# Shaping a minibinder against an Acidiplasma FeS cluster biogenesis protein

The starting design is a helical minibinder of 78 residues. It rests against the strands and neighboring loops of its target, an FeS cluster biogenesis domain-containing protein from Acidiplasma, possibly represented here by a single domain.

Target sequence: MFEYDAGNGKIMVSEGIKKILQNNVLLLKITLEQGPCTDNMCQLIKKPSYEINSDFKYKDSFKIDKDIKIEIPKDIYNSISHERDRVVIKDGISGKIVIRGLSLVGTA

Starting binder sequence: NPEVRREVRRYLEELLRIIERKPLSQEEVYNYLKDMAKKLGVKLSDESLRFAARMVLEEPENVDFLVDMVTSFIAAEN

Predicted starting complex, target first:
Amino acid sequence: MFEYDAGNGKIMVSEGIKKILQNNVLLLKITLEQGPCTDNMCQLIKKPSYEINSDFKYKDSFKIDKDIKIEIPKDIYNSISHERDRVVIKDGISGKIVIRGLSLVGTA
Amino acid sequence: NPEVRREVRRYLEELLRIIERKPLSQEEVYNYLKDMAKKLGVKLSDESLRFAARMVLEEPENVDFLVDMVTSFIAAEN
């Protein structure tokens, strides 16, 4: 397990992620989806997502550039730090990357 | 309501264990969630149950996200 600080939060990465990334950069993302609606109110679902890029993409992102390369957009980083999140990034059953522990994930 | 959240987690963890052993259709997941709502004495709209069933199949390894989502649907509708 690799462990990194992200401001006041922590990023914990399983060793299987290194094999998936092979020196590429894991960019954390949030995708938005309109959830179910009641009357005039629809829930907004914030779903964790990612990209795998050959290099860091954003100038103002928080960057981990060590055994594992992780890029965290500024807004996601600020949330992780403010909420003191303990983010877990691990390899899933189908080789999919699973990201857990983001406080900003879920409904708005 | 922490009691509801805990029960939702229990039901979803069992559902995900079932799915891990054999594929379930969206209809089967929907029926499981409908039964869960009935047993918990909570209201969930058909739209919320269908959305949740799709998310369970799309994110079967992210139980925290699924619990958060379903609990929020319950809170909004009860």
């Amino acid at each position: 397990m690799f462990e990194y600080d992200a401001g006041n939060g922590k990023i914990m990465v399983s060793e299987g992620i290194k094999k998936i990334l092979q020196n590429n950069v894991l960019l954390l993302k949030i995708t938005l989806e309109q959830g179910p609606c009641t009357d005039n109110m629809c829930q907004l679902i914030k779903k964790p997502s990612y990209e795998i890029n050959s290099d860091f993409k954003y100038k103002d992102s928080f960057k981990i550039d060590k055994d594992i390369k992780i890029e965290i957009p500024k807004d996601i980083y600020n949330s992780i730090s403010h909420e003191r999140d303990r983010v877990v990034i691990k390899d899933g059953i189908s080789g999919k990357i699973v990201i857990r522990g983001l406080s900003l994930v879920g409904t708005a | 309501n922490p009691e509801v959240r805990r029960e939702v987690r229990r039901y979803l963890e069992e559902l995900l264990r079932i799915i891990e052993r054999k594929p379930l259709s969206q209809e089967e997941v929907y029926n499981y969630l409908k039964d869960m709502a009935k047993k918990l004495g909570v209201k969930l709209s058909d739209e919320s149950l269908r959305f949740a069933a799709r998310m369970v199949l799309e994110e079967p390894e992210n139980v925290d996200f699924l619990v958060d989502m379903v609990t929020s649907f319950i809170a909004a509708e009860n």

The binder docks mainly through helix 3, helix 4 and the loop between them. Its Phe51, Phe65 and Phe73 gather around the target's Ile45, while its acidic residues pair with the target's Lys47 and Arg100. All structures and effects described here come from computation, with no experimental measurement.

Each design is made from, and compared with, the best one so far, called the baseline. Mutations always refer to the binder.

## 1. E59D+M69Y

The binder's loop residue Glu59 forms a salt bridge with the target's Lys47, and Met69 in helix 4 grazes the target's Ile45 and Thr107. What happens with a shorter acid and a bulkier neighbor?

The design is expected to be a weaker binder, so the baseline stays. No reliable pose emerges, leaving the new contacts unknown. Aspartate may fall short of the lysine, or tyrosine may crowd the interface.

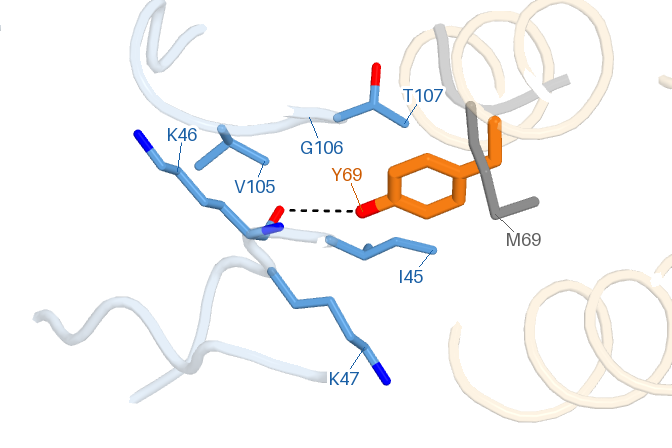
M69Y near the target's Ile45 and Thr107, with the old side chain in gray, the new one in orange and target residues in blue. Each close-up shows one of several predicted models, with close polar atoms joined by dashes; the description keeps to bonds found in a majority of the models.

## 2. E47Y+F73V

In helix 3, Glu47 lies against the target's Pro36 and hydrogen-bonds to the backbone of Cys37. In helix 4, Phe73 covers the target's Pro36, Gln43 and Ile45. Can one position gain a ring while the other gives one up?

Weaker binding is expected, and the model cannot place the binder with confidence. Valine probably covers less of this largely nonpolar patch, though the change at 47 could also contribute.

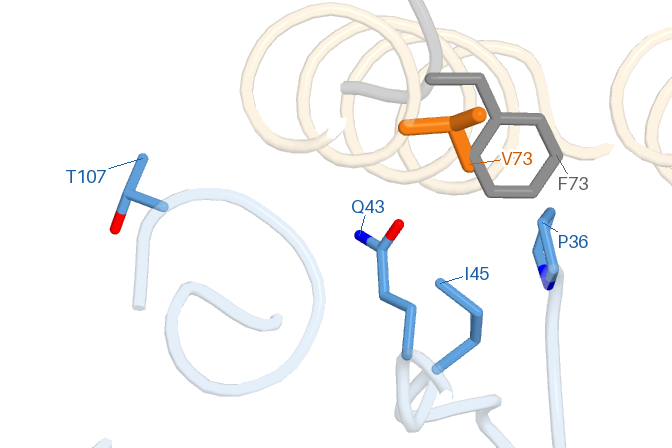
F73V beside the target's Pro36, Gln43 and Ile45.

## 3. E61I+F73T

Glu61, in the binder's loop, nestles against the target's Gly92, Ile93 and Val98 and hydrogen-bonds to the Ile93 backbone. Phe73 sits on the target's Pro36 patch. How do two β-branched replacements fare?

This design is expected to be a much weaker binder, and its docking is uncertain. Isoleucine suits nonpolar neighbors but has no side-chain group for hydrogen bonding, while threonine offers little of phenylalanine's surface. Either loss could matter.

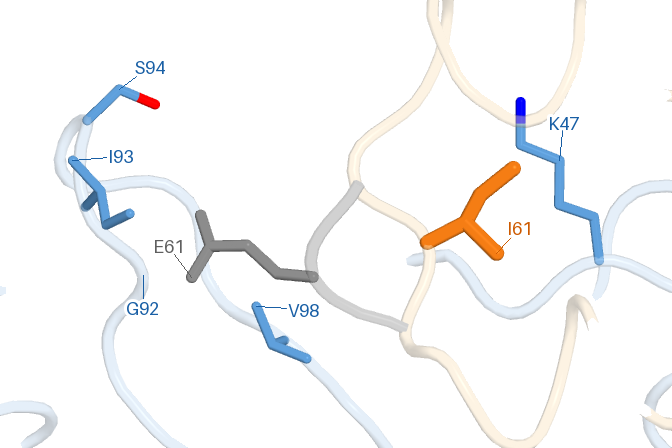
E61I, laid onto the baseline's pose, near the target's Gly92, Ile93 and Val98.

## 4. E58D+E77D

The binder's Glu58 forms a salt bridge with the target's Lys47 and a backbone hydrogen bond to Lys96, but lies near the like-charged Glu33. Glu77, ending helix 4, rests on the target's Thr38. Does shortening both acids matter?

Expected binding is about the same, and the baseline is kept. Asp58 only brushes Lys96, and Asp77 only brushes Thr38. The original contacts appear dispensable, perhaps because relief from Glu33 offsets the lost salt bridge.

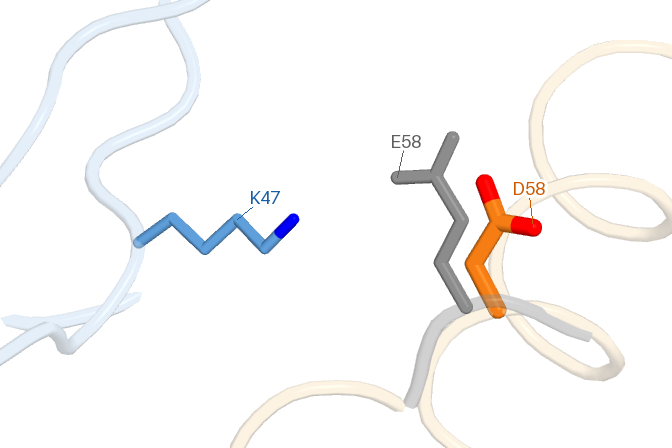
E58D with the target's Lys47.

## 5. F51W+F65T

Phe51 in helix 3 lies across the target's Glu33, Gly35, Pro36 and Ile45. Phe65 in helix 4 meets the target's Ile45, Lys47, Val105 and Gly106. What follows from enlarging one and shrinking the other?

A far weaker binder is expected, with no dependable pose. Threonine may leave a gap over Ile45 and the lysine's hydrocarbon stem, and tryptophan may be hard to accommodate.

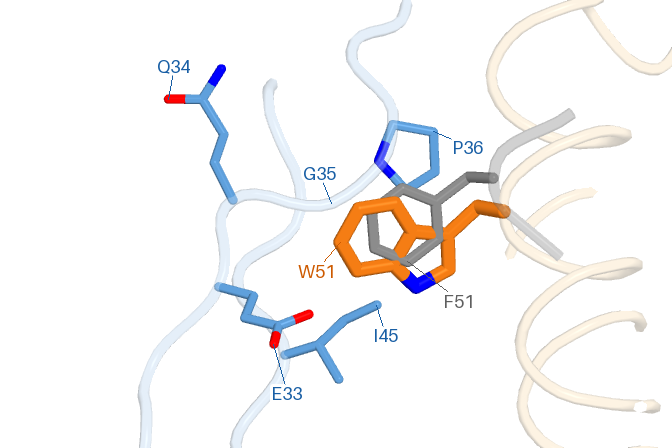
F51W against the target's Glu33, Gly35, Pro36 and Ile45.

## 6. F51M+N62E

Here Phe51 trades its ring, over the target's Gly35 and Pro36, for a flexible chain. The binder's Asn62, hydrogen-bonded to the backbone of the target's Ile99, becomes an acid. How does the interface respond?

The pair is expected to weaken binding, and the binder finds no clear placement. Asparagine can donate a hydrogen bond to a backbone carbonyl, which charged glutamate cannot. That is a plausible cause, although methionine's share is unknown.

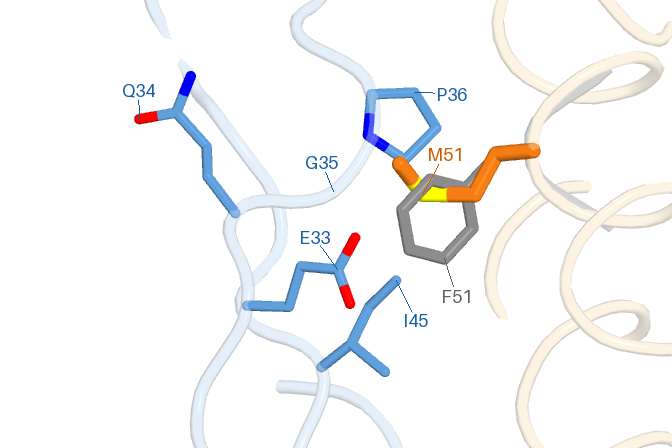
F51M beside the target's strand from Glu33 to Pro36, and Ile45.

## 7. F51H+D64W

Phe51, next to the target's Glu33, becomes a smaller, polar ring. Asp64 in helix 4, which forms a salt bridge with the target's Arg100, becomes tryptophan. Which way does binding move?

It is expected to be much weaker, and no trustworthy pose results. Tryptophan removes the charge facing Arg100 and adds considerable bulk, which could explain the drop whatever histidine does.

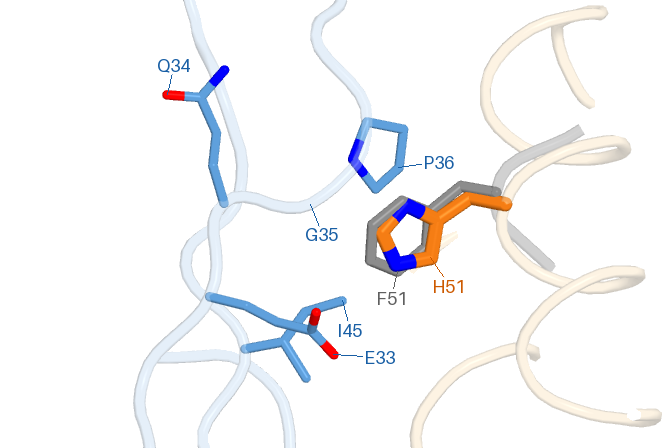
F51H near the target's Glu33, Gly35, Pro36 and Ile45.

## 8. F51Y+A76F

The binder's Phe51 gains a hydroxyl near the target's Glu33. Ala76 in helix 4, which scarcely reaches the target's Gln43, gains a ring. What do these additions change?

The design is expected to bind about as well as the baseline, which remains in place. Tyr51 keeps the old packing and hydrogen-bonds to Glu33. Phe76 lies against the target's Met41 and Gln43, and the binder's Glu47 now packs against Cys37. Extra contacts need not bring a predicted gain, possibly because polar groups must shed water to make them.

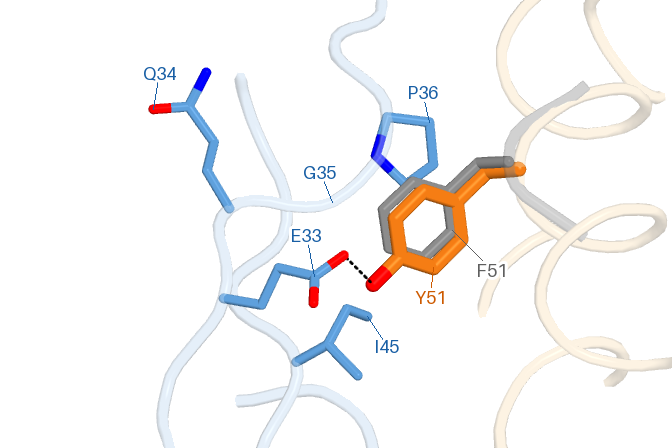
F51Y with the target's Glu33, Gly35, Pro36 and Ile45.

## 9. D64E+F73Y

The binder's Asp64 pairs with the target's Arg100, and Phe73 packs against Pro36, Gln43 and Ile45. How much do an extra methylene and an extra hydroxyl matter?

Conservative as they look, they are expected to give a much weaker binder, with an unresolved pose. The longer acid may sit badly, or the hydroxyl may be buried without a partner.

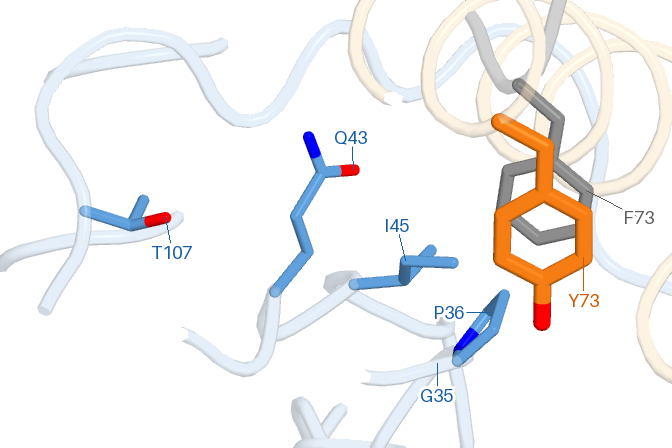
F73Y beside the target's Pro36, Gln43 and Ile45.

## 10. F51Q+V63H

Phe51, spread over the target's Glu33, Gly35, Pro36 and Ile45, becomes glutamine. Val63 in helix 4, only just in reach of the target's Arg100, becomes histidine. What comes of making both polar?

The result is expected to be a much stronger binder and becomes the baseline. The pose shifts. Gln51 hydrogen-bonds to the backbone of the target's Gln34, and His63 packs against Arg100. The binder's Asn62 and Asp64 now bond to the backbones of the target's Pro48 and Gly101, respectively, and Phe65 reaches Glu33. Meanwhile, the binder's Glu47 and Ser48 leave Pro36, and the bond to Cys37 goes.

The gain may come from this reseating, which lets short polar side chains meet exposed backbone. Neither mutation can be credited alone.

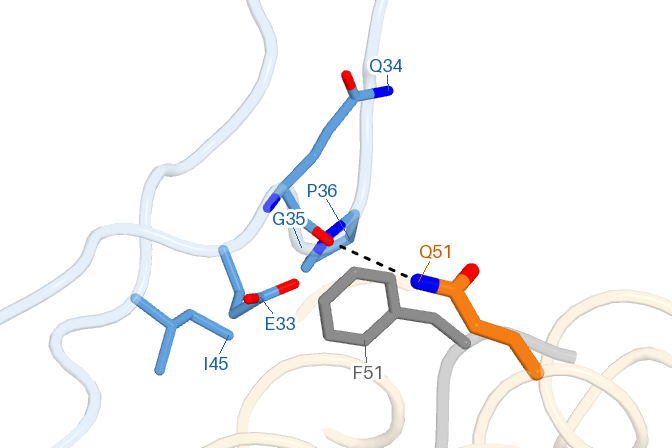
F51Q near the target's Glu33, Gln34, Gly35 and Pro36.

## 11. E59P+F65Y

In the new baseline, the binder's Glu59 still pairs with the target's Lys47, while Phe65 lies against Glu33, Ile45 and Lys47. What do a stiffer loop and an added hydroxyl do?

They are expected to weaken binding sharply, and the pose becomes unreliable. Proline removes the salt bridge and restricts the backbone, while tyrosine may not fit the space phenylalanine occupies.

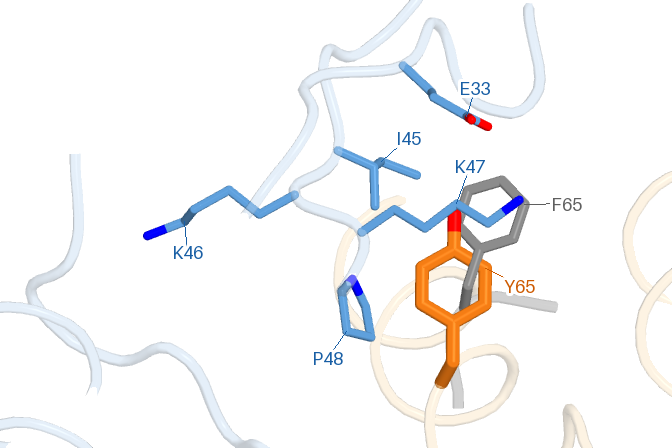
F65Y among the target's Glu33, Ile45 and Lys47.

## 12. E61Y+D64H

The binder's Glu61 and Asp64 hydrogen-bond to the target's backbone at Ile93 and Gly101, respectively. Can polar rings take over from these acids?

The expectation is a far weaker binder, without a convincing pose. Carboxylates are good acceptors for backbone NH groups, and rings of a different shape probably cannot reproduce that geometry.

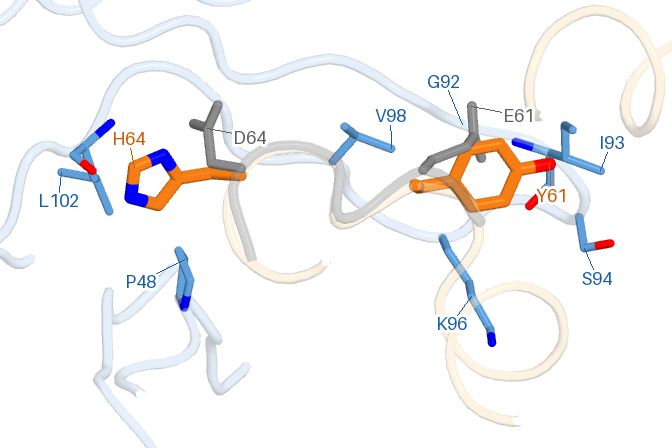
E61Y+D64H, laid onto the baseline's pose, near the target's Gly92, Ile93, Val98 and Leu102.

## 13. M55R+F73L

Met55 in helix 3 skims the target's Gln34, and Phe73 now rests on the target's Gly35 and Pro36. How does the binder fare with a new charge and an aliphatic replacement?

Much weaker binding is expected, and the model settles on no firm placement. Glycine and proline present a shallow surface that may suit a flat ring better than leucine. Arginine could also disturb the binder's own packing.

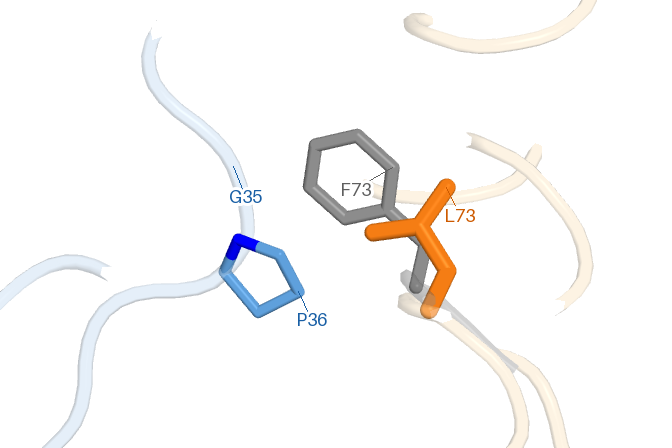
F73L over the target's Gly35 and Pro36.

## 14. P2R+S72A

Pro2, in helix 1, has no lasting contact with the target. Ser72 in helix 4 sits against the target's Pro36. What is the effect of a distant arginine and one less hydroxyl?

This design is expected to be a stronger binder, and it takes over as the baseline. Arg2 makes no steady contact either, Ala72 keeps the packing on Pro36, and Gln51 loses its hydrogen bond to the target's Gln34. The contacts do not explain the gain. Alanine may help by favoring the helix and offering proline a nonpolar surface, but its effect is not isolated.

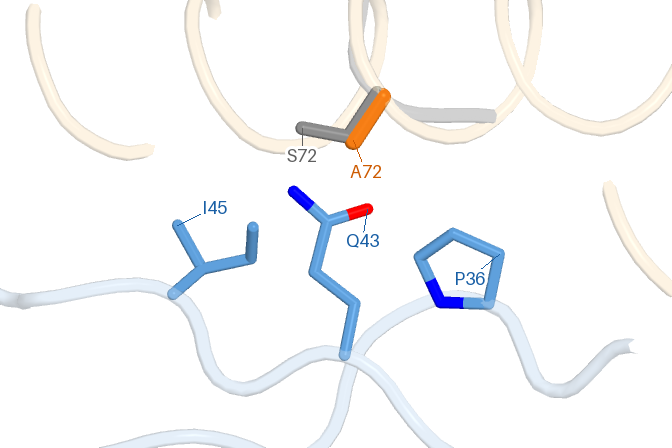
S72A beside the target's Pro36, Gln43 and Ile45.

## 15. E59Q+F65Y

The binder's Glu59 and Phe65 both touch the target's Lys47. What if the glutamate keeps its shape but loses its charge, while the ring gains a hydroxyl?

A much weaker binder is expected, with its docking in doubt. Glutamine imposes none of proline's strain, so the lost charge or the tyrosine is the likelier problem shared with design 11.

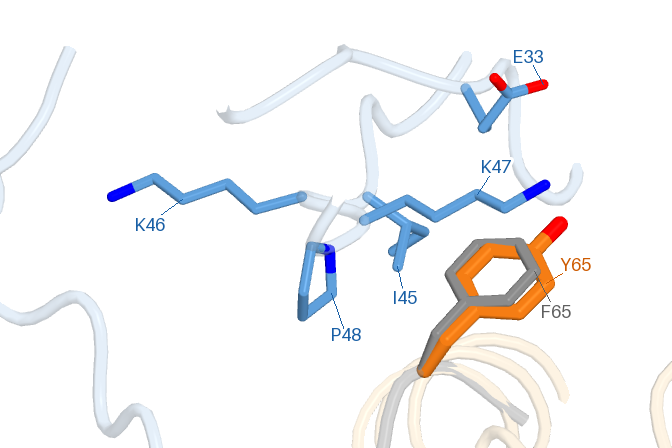
F65Y near the target's Ile45, Lys47 and Pro48.

## 16. M55N+A72F

The binder's Met55 makes glancing contact with the target's Gln34, and Ala72 lies against Pro36. How does shrinking the first and enlarging the second play out?

Binding is expected to be far weaker, and no secure pose appears. A ring at 72 may hold helix 4 away from the target. Asparagine, which favors helices less than methionine does, could also unsettle helix 3.

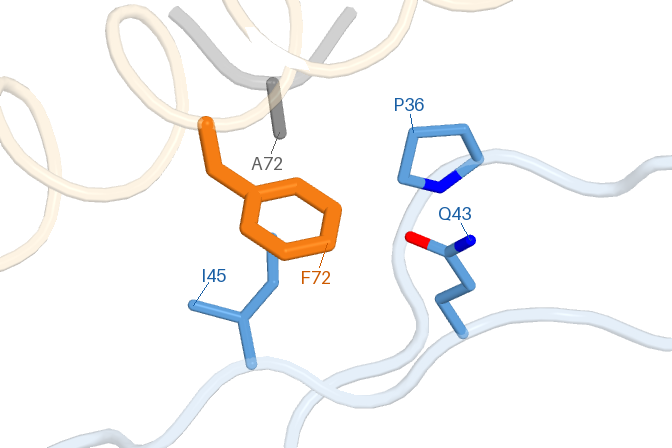
A72F with the target's Pro36, Gln43 and Ile45.

## 17. N62W+H63K

The binder's Asn62 bonds to the backbone of the target's Pro48, and His63 lies along the target's Arg100. What do a large ring and a positive charge bring?

Together they are expected to make a much weaker binder, which cannot be placed reliably. Tryptophan is probably too large to preserve the backbone bond, and lysine may be repelled by Arg100.

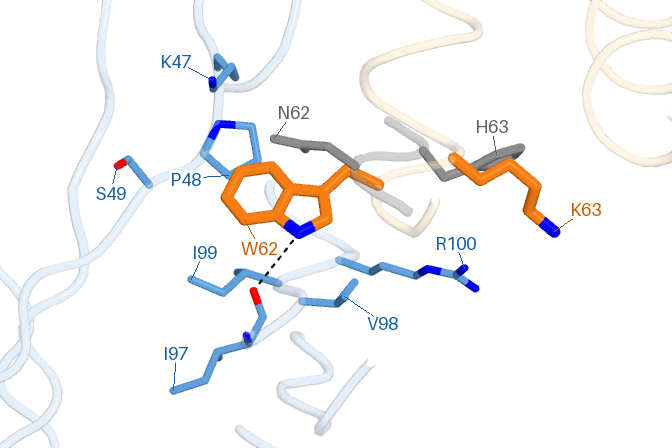
N62W+H63K near the target's Pro48, Ile99 and Arg100.

## 18. N62D+A72S

Asn62, the binder's link to the target's Pro48 backbone, becomes an acid of the same size. Ala72, on the target's Pro36, returns to serine. How far do such small changes reach?

The design is expected to bind much more weakly, and its pose is uncertain. Serine was compatible with the pose of design 10, so suspicion falls mainly on aspartate, which lacks an amide to donate a hydrogen bond to the proline's carbonyl.

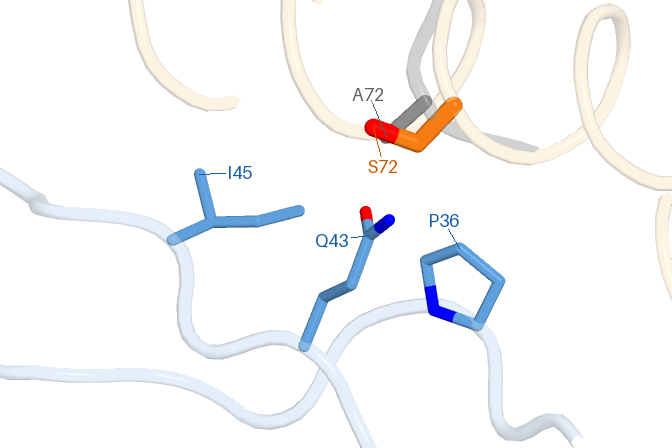
A72S near the target's Pro36, Gln43 and Ile45.

## 19. E59W+F65Y

The binder's Glu59 forms its salt bridge with the target's Lys47, and Phe65 packs on Glu33, Ile45 and Lys47. Can tryptophan and tyrosine engage that lysine with their rings?

This pair is expected to give a far weaker binder, with no credible pose, so the baseline stands. Any ring interaction apparently fails to compensate. Because F65Y always accompanies the loss of Glu59, their costs cannot be separated.

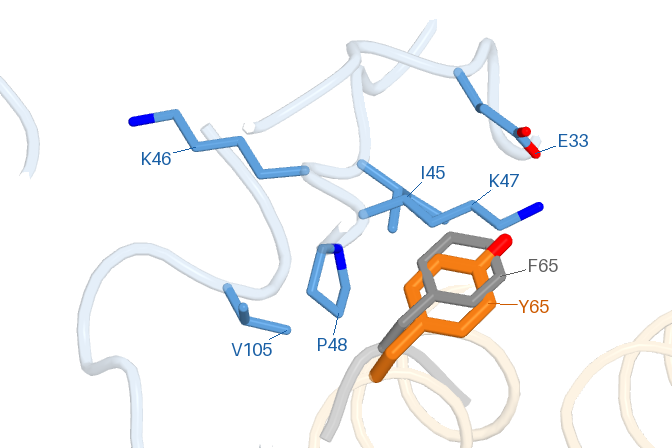
F65Y with the target's Glu33, Ile45, Lys47 and Val105.

## What this target wants

The best design overall is design 14, which carries P2R+F51Q+V63H+S72A. It has a confidently predicted interface and is expected to be a much stronger binder than the starting design.

Final binder sequence: NREVRREVRRYLEELLRIIERKPLSQEEVYNYLKDMAKKLGVKLSDESLRQAARMVLEEPENHDFLVDMVTAFIAAEN

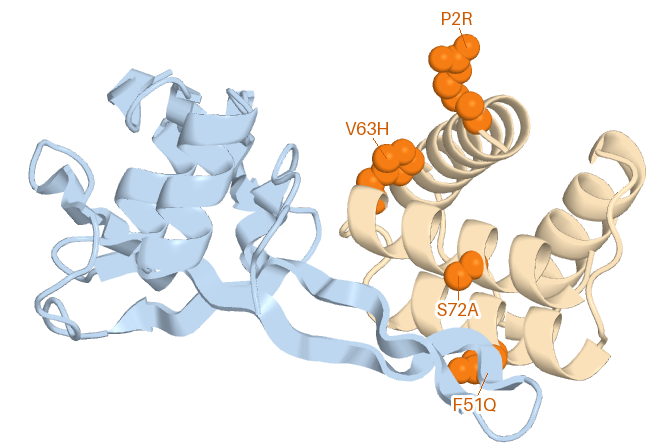
The final complex, with the target in pale blue, the binder in pale orange and the side chains that differ from the start as orange spheres.

The predictions favor a loop and early helix 4 with closely matched polar side chains. The binder's Glu59 supplies an acid for the target's Lys47, and His63 a ring against Arg100. Glu61, Asn62 and Asp64 bond to the target's backbone at Ile93, Pro48 and Gly101, respectively, which suggests acids at 61 and 64 and a small amide at 62.

Further along helix 4, they favor nonpolar surfaces. Phe65 covers the target's Glu33, Ile45 and Lys47, Met69 meets Gly35 and Ile45, and Phe73 lies on Gly35 and Pro36. The small Ala72 and Ala76 also rest on Pro36. From helix 1, Glu20 touches the target's Ile93. Position 51 needs no ring, and its glutamine has no steady contact in the final model.

Since every design changes two positions, the warnings are provisional. The predictions argue against replacing Glu59, Glu61 or Asp64, putting an acid or a large ring at 62, placing lysine opposite Arg100, crowding position 72, or exchanging Phe65 or Phe73, even for tyrosine.